Q: What is the target, and where is its site?

A: It is a peptidylprolyl isomerase from Ecdysozoa. The site combines an aromatic pocket with charged residues and flanking loops.

Q: The target sequence is: MSVEIETMSEGDKSTFPKDGQKVSCHYVLTLQNGKKVDSSRDRGRPFQFTMGKNEVIKGWENGLARMSVGQRAKVTIQPDMGYGSHGVPGCIPPNSVLTFDIELLRVD

The starting minibinder, 73 residues long, is: MKLEEIRERLKERFKDEKVQKAIELVFKFFEENGGDPEKVGEKLVEEVNKRGEEFPDVLYVFHLYPLFKEELE

This is the structural model for those sequences.
């Protein structure tokens, strides 16, 4: 499956992001070789985006729609729902499987 | 395709103000670095981490950077 979710801490199991809603979360992005590429936790502020607006990769929209507020999970995203064969040169190699530690904080 | 044309095409696709700012940032980084994808990628994360709340979030930049690269090819 292109997006796998392994719950680390359960959320409220009732509040799930829907299209048009603003999502606030923390994340840590790690490659399969263990390299940490980016972390909102290191910046000390949550990441926010709007669901359903193609503002983030497909794996994020799929993954966050399946998480409830308060949930923290390891979200593993295959390249076809991530950065594909192009990657992000200098940062993310081609055909990278992405591991996100995501904590869903709020839905507005 | 020229960087300026790519910028305008992406601004037509993405109307959200935060995404518009990210488009301008990626355009500027390509322009300043002579279109070298490796240099731009490395600099993007570094600059976002340094500048805090005034810059677009890294994930927006990561999403937009490949779109610029595709059009340049």
């Amino acid at each position: 499956m292109s997006v796998e979710i392994e719950t680390m801490s359960e959320g409220d199991k009732s509040t799930f992001p829907k299209d048009g809603q603003k999502v606030s979360c923390h994340y840590v992005l790690t490659l399969q070789n263990g390299k940490k590429v980016d972390s909102s936790r290191d910046r000390g502020r949550p990441f926010q985006f709007t669901m359903g607006k193609n503002e983030v990769i497909k794996g994020w929209e799929n993954g966050l729609a399946r998480m409830s507020v308060g949930q923290r999970a390891k979200v593993t995203i295959q390249p076809d729902m991530g950065y594909g064969s192009h990657g992000v040169p200098g940062c993310i190699p081609p055909n990278s499987v992405l591991t996100f530690d995501i904590e869903l904080l709020r839905v507005d | 395709m020229k960087l300026e044309e790519i910028r305008e095409r992406l601004k037509e696709r993405f109307k959200d103000e935060k995404v518009q700012k990210a488009i301008e940032l990626v355009f500027k980084f390509f322009e300043e670095n002579g279109g070298d994808p490796e240099k731009v990628g490395e600099k993007l994360v570094e600059e976002v981490n340094k500048r805090g709340e005034e810059f677009p979030d890294v994930l927006y930049v990561f999403h937009l950077y490949p779109l610029f690269k595709e059009e340049l090819e």

How certain are the answers?

A: Every structure and binding effect here, however plausible, is computed rather than measured.

Q: Each design modifies the incumbent, the best binder so far. What do the replacements Lys18→Ile and Val58→Arg do?

A: They are predicted to impair binding, with no reliable pose. Binder Val58 rests against target Asp38, where arginine may be too bulky, though the two replacements cannot be separated.

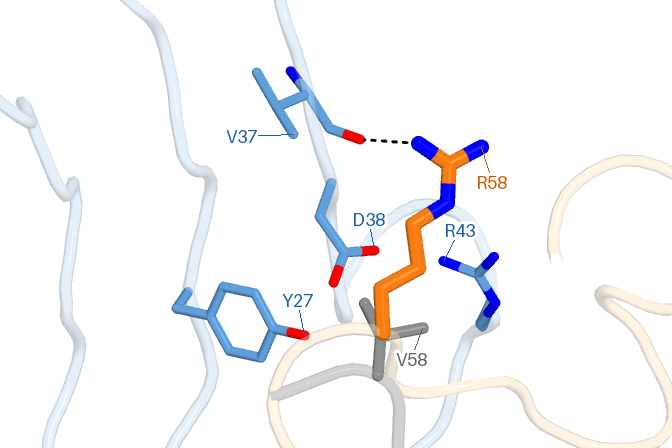
Val58→Arg near target Asp38 and Arg43, with the old side chain gray, the new one orange and target residues blue. Each close-up shows one of several predicted models, with close polar atoms joined by dashes; the discussion ignores those that don't recur across predictions.

Q: What about Glu42→Phe, Asn49→Leu, Leu59→Tyr and Phe62→Tyr?

A: Predicted binding is reduced, and the placement is uncertain. In the incumbent, Leu59 sits against target Tyr27, Phe47 and Trp60, and Phe62 against target Val37, Tyr83, Val88, Cys91 and Ile92. Tyrosines may crowd these largely nonpolar spaces. Leu49 also cannot keep asparagine's hydrogen bond to target Arg43.

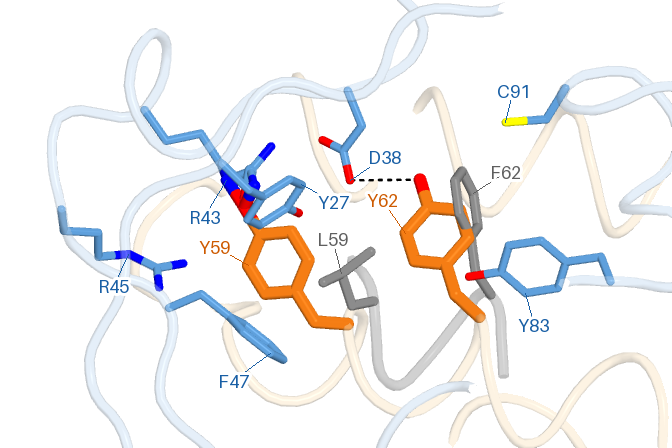
Phe62→Tyr and Leu59→Tyr with target Tyr27, Phe47 and Tyr83.

Q: And Phe14→Lys with Glu53→Tyr?

A: This design is predicted to bind more weakly. Both positions lie in binder loops, originally touching target Asn54 and Arg45 respectively. Removing an acid beside arginine may hurt, but no dependable pose confirms this.

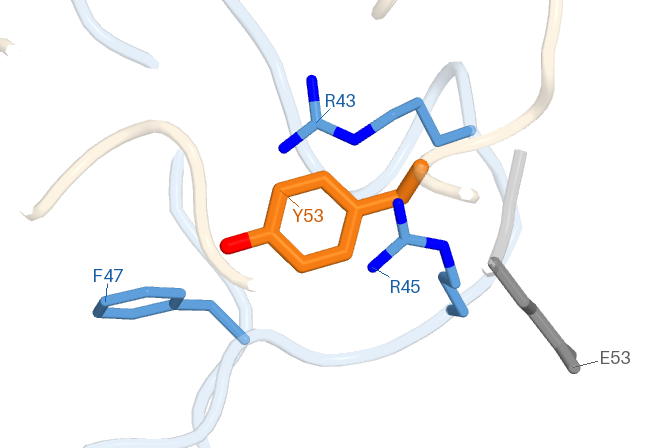
Glu53→Tyr overlaid on the incumbent's pose, near target Arg43 and Arg45.

Q: Glu38→Val and Tyr60→Phe?

A: The pair is predicted to impair binding and leaves the pose unresolved. Binder Glu38 hydrogen-bonds to the backbone of target Gly90, and binder Tyr60 to target Glu55 and the Gln48 backbone. Both replacements remove polar groups, a possible cause.

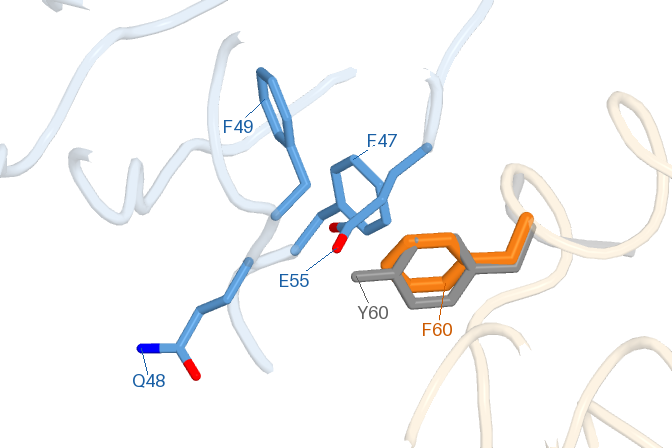
Tyr60→Phe near target Phe47, Gln48 and Glu55.

Q: Gly52→Arg, Tyr60→Phe and His63→Ala?

A: Predicted binding is reduced, without a trustworthy pose. His63, on binder helix 4, hydrogen-bonds to the target's Asn54 backbone and lies against its Glu55 and Val56. Alanine probably gives up much of that fit.

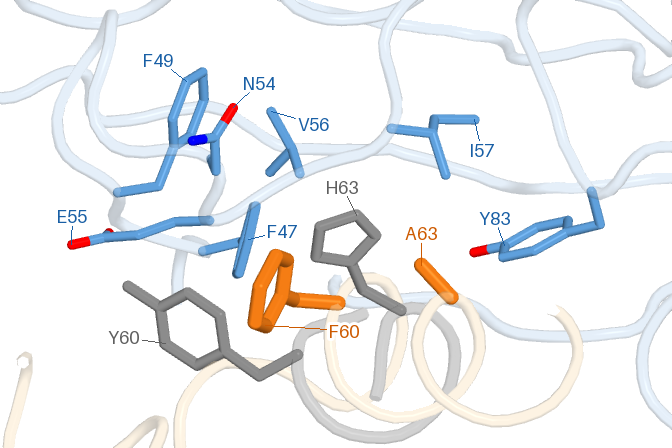
Tyr60→Phe and His63→Ala with target Phe47, Asn54 and Glu55.

Q: Val58→Thr and Pro66→Gln?

A: This design is predicted to bind far more tightly and becomes the incumbent. Threonine keeps valine's shape and adds a hydrogen bond to target Asp38. Where proline only grazes the target, Gln66 meets its Tyr83 and bonds to its Gly82 backbone; removing proline may also steady helix 4. Binder Val40 and Gly41 gain backbone hydrogen bonds with target Pro89.

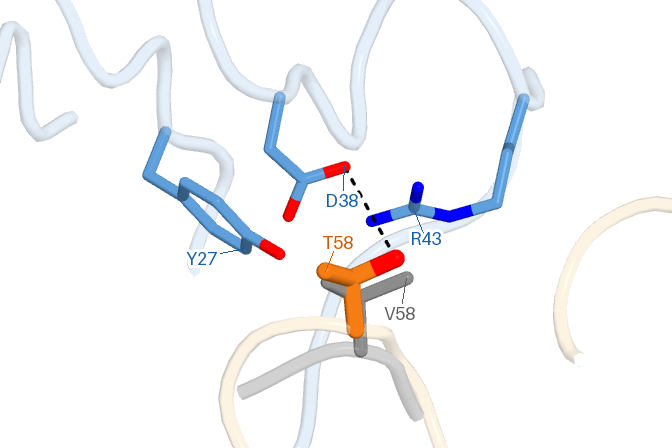
Val58→Thr beside target Tyr27, Asp38 and Arg43.

Q: Val40→Gly and Glu42→Arg?

A: They are predicted to impair binding. In binder helix 3, Gly40 loses valine's packing and backbone bond with target Pro89, and Arg42 only brushes target Gly90, which glutamate lies against. Flexible glycine may loosen the helix.

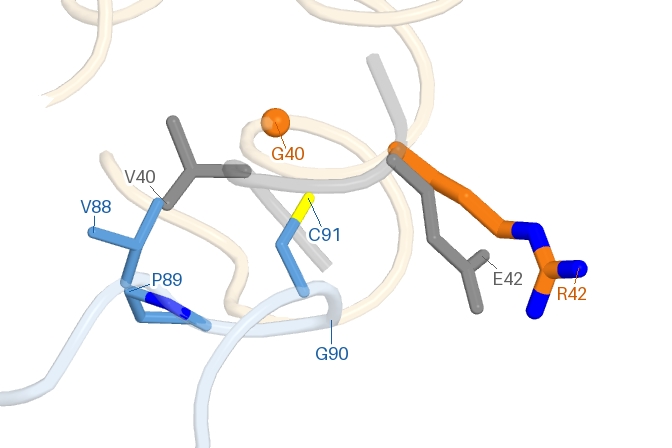
Glu42→Arg and Val40→Gly near target Pro89 and Gly90.

Q: Glu38→Asp, Val40→Ser and Phe62→Glu?

A: Predicted binding is greatly reduced. The binder adopts a different pose: Ser40 loses target Pro89, and Glu62 abandons phenylalanine's hydrophobic patch for salt bridges with target Arg43 and Arg45. That patch probably cannot accommodate a charge.

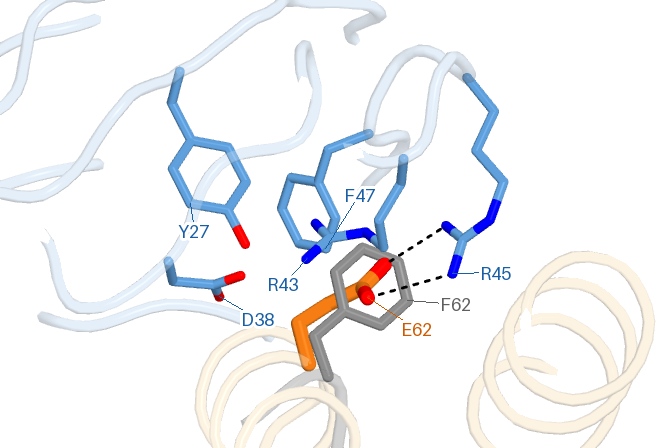
Phe62→Glu near target Arg43, Arg45 and Phe47, with the old binder laid onto the new pose.

Q: Leu59→Ile and Phe62→Tyr?

A: The design is predicted to bind much more weakly. Ile59 stays in the pocket but loses target Phe100 and a backbone hydrogen bond to target Tyr27. Tyr62 keeps phenylalanine's neighbors. Isoleucine's branching or a buried hydroxyl could be responsible.

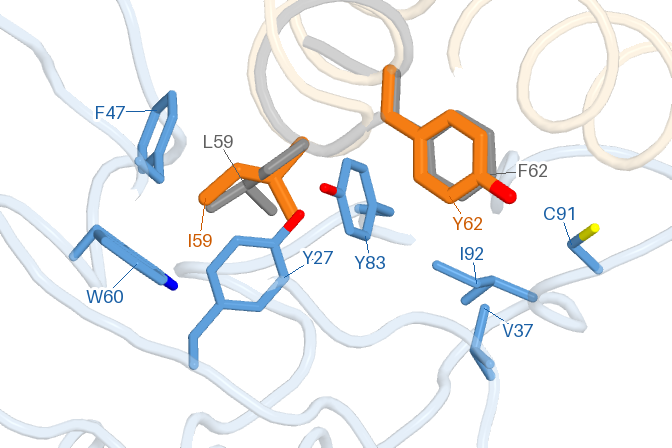
Leu59→Ile and Phe62→Tyr among target Tyr27, Trp60, Tyr83 and Ile92.

Q: Leu59→Asn and Tyr60→Trp?

A: Predicted binding is essentially unchanged, so the incumbent stays. Asn59 loses target Trp60 and Phe100 but retains the backbone bond to target Tyr27. Binder Trp60 keeps tyrosine's partners, target Phe47 and Glu55. Leucine-like branching at binder position 59 may matter more than depth.

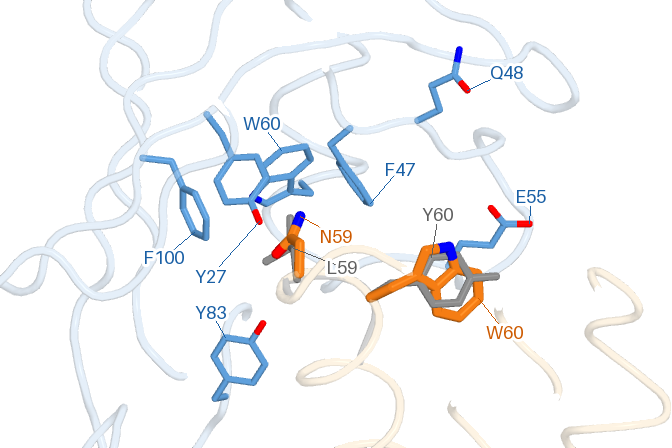
Leu59→Asn and Tyr60→Trp with target Tyr27, Phe47, Glu55 and Trp60.

Q: Glu53→Asp, Tyr60→Phe and Gln66→Tyr?

A: These are predicted to improve binding, and all carry forward. Asp53 stays against target Arg45, while Phe60 keeps target Glu55 but loses Phe47. Tyr66 gives up the bond to target Gly82 and still meets target Tyr83. Aromatic packing may compensate, although the contacts show no clear gain.

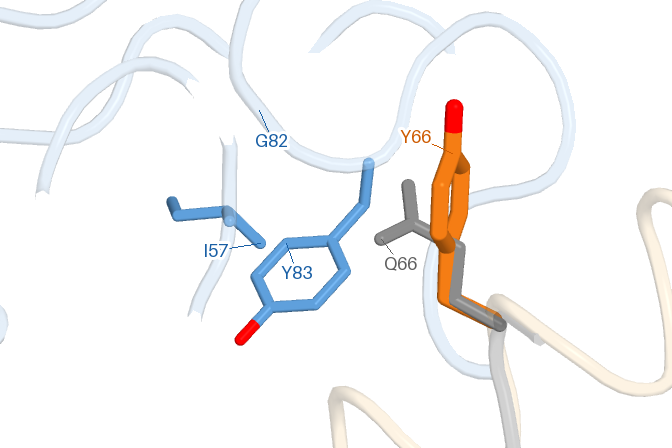
Gln66→Tyr near target Ile57, Gly82 and Tyr83.

Q: Arg13→Lys, Gly34→Asn, Gly52→Arg and Glu70→Val?

A: Predicted binding is improved, making this the incumbent. Binder Asp53 gains a salt bridge to target Arg45, which may help. However, Lys13 loses arginine's bond to the target's Lys53 backbone, Arg52 approaches the like-charged target Arg43, and binder Thr58 loses its hydrogen bonds. Asn34 and Val70 make little or no contact, so the gain is poorly explained.

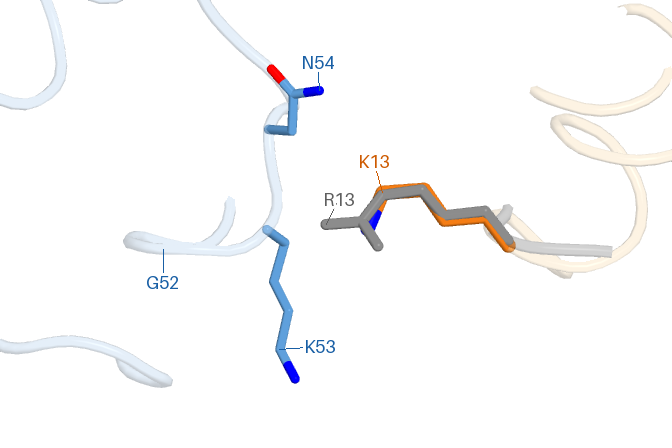
Arg13→Lys beside target Gly52, Lys53 and Asn54.

Q: Glu42→Asn and Phe60→Thr?

A: This design is predicted to bind more weakly. Asn42 still touches target Gly90, but Thr60 hardly reaches target Glu55, against which phenylalanine rests. Losing the ring is a plausible cause. Binder Val40 also loses its backbone bond with target Pro89.

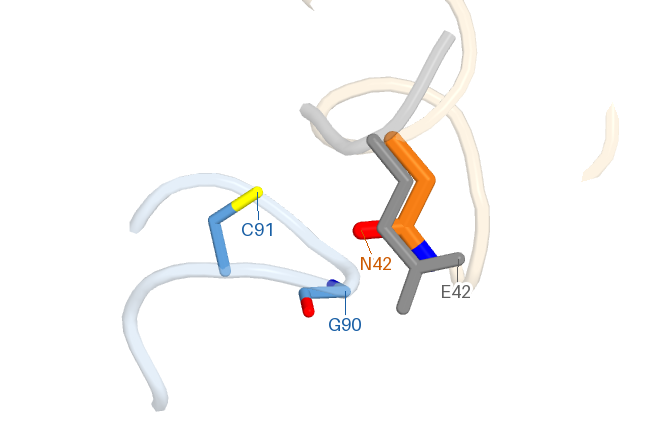
Glu42→Asn beside target Gly90 and Cys91.

Q: Glu38→Val and Phe68→Tyr?

A: The pair is predicted to improve binding and joins the incumbent. Val38 only skims target Pro89 and Gly90, where Glu38 no longer has steady contact; neither ring at binder position 68 engages the target. Binder Pro37 takes over from Val40 and Gly41 at target Pro89, and binder Phe62 regains target Val37. The benefit may be indirect.

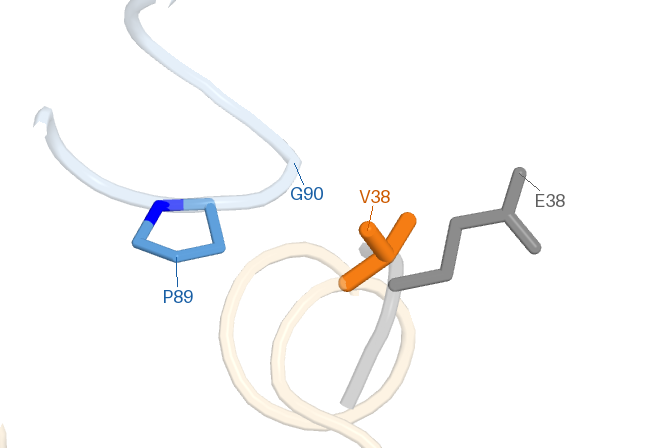
Glu38→Val near target Pro89 and Gly90.

Q: Phe55→Leu and Tyr66→Gln?

A: Predicted binding is sharply reduced. Gln66 keeps target Tyr83 but loses His86, the pose shifts, and binder Asp57 and Leu59 lose their hydrogen bonds to target Tyr27. Since glutamine serves in earlier incumbents, binder Phe55 may matter too, perhaps supporting its loop without touching the target.

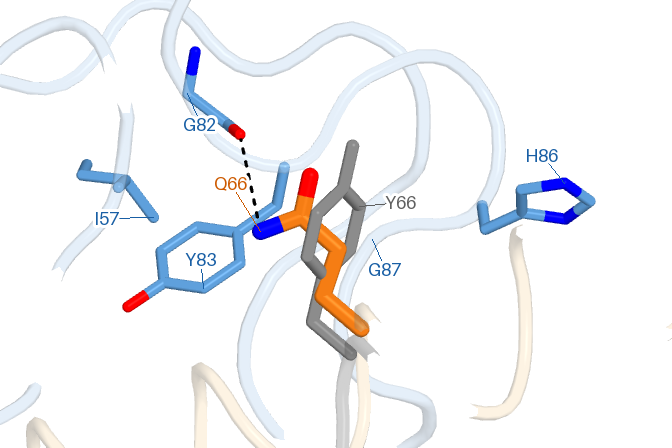
Tyr66→Gln near target Tyr83 and His86.

Q: Glu47→Asp, His63→Val, Tyr66→Ala and Glu73→Gln?

A: They are predicted to impair binding severely, and no reliable pose emerges. The incumbent's His63 hydrogen-bonds to target Asn54 and Val56, while its Tyr66 and Glu73 engage target His86. Removing both rings probably weakens two supports at once.

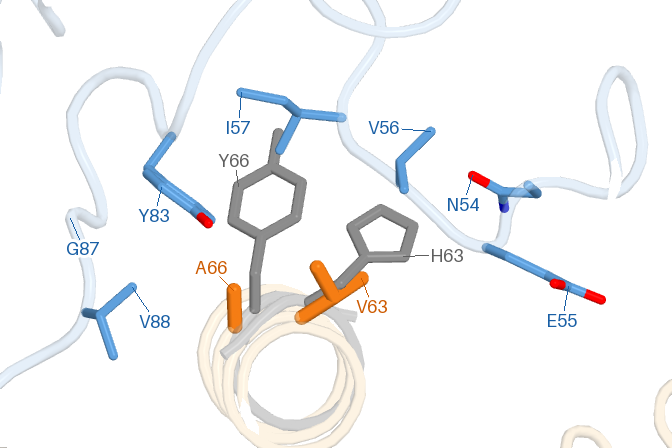
His63→Val and Tyr66→Ala overlaid on the incumbent's pose, with target Asn54, Val56 and Tyr83.

Q: Which design is best overall?

A: The one that adds Glu38→Val and Phe68→Tyr. It has a confidently modelled interface and is predicted to bind far more tightly than the start.

Its sequence is: MKLEEIRERLKEKFKDEKVQKAIELVFKFFEENNGDPVKVGEKLVEEVNKRRDEFPDTLFVFHLYYLYKVELE

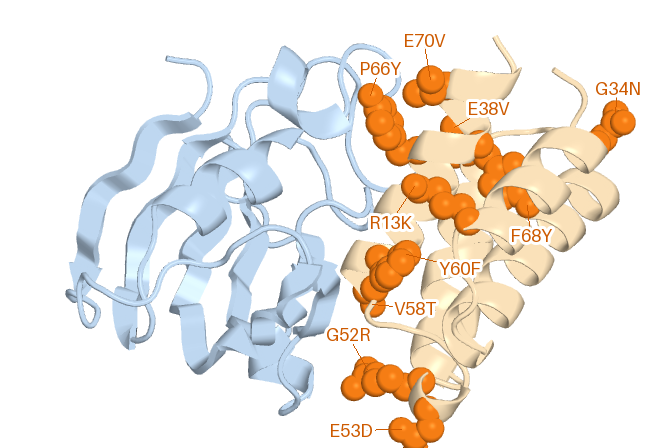
The final complex, target pale blue and binder pale orange, with side chains that differ from the start as orange spheres.

Q: What does this target want from a binder?

A: The predictions favor an interface carried by binder helix 4, although no replacement is assessed alone. Leu59 fills the target's aromatic pocket, its backbone bonded to target Tyr27. Phe62 covers the hydrophobic patch around target Val88 and Ile92, and His63 bonds to the target's Asn54 loop. Around these, they favor binder Thr58 beside target Asp38, an aromatic at binder position 60 against target Glu55, and binder Tyr66 against target Tyr83 and His86. Binder Asp53 and Asp57 supply acids for target Arg45 and Arg43.

They disfavor designs with arginine at binder position 58, tyrosine or isoleucine at 59, tyrosine or glutamate at 62, or small side chains at 40, 60 and 63. Context matters: Glu38→Val, Gly52→Arg and Tyr60→Phe each appear in designs with both improved and reduced predicted binding.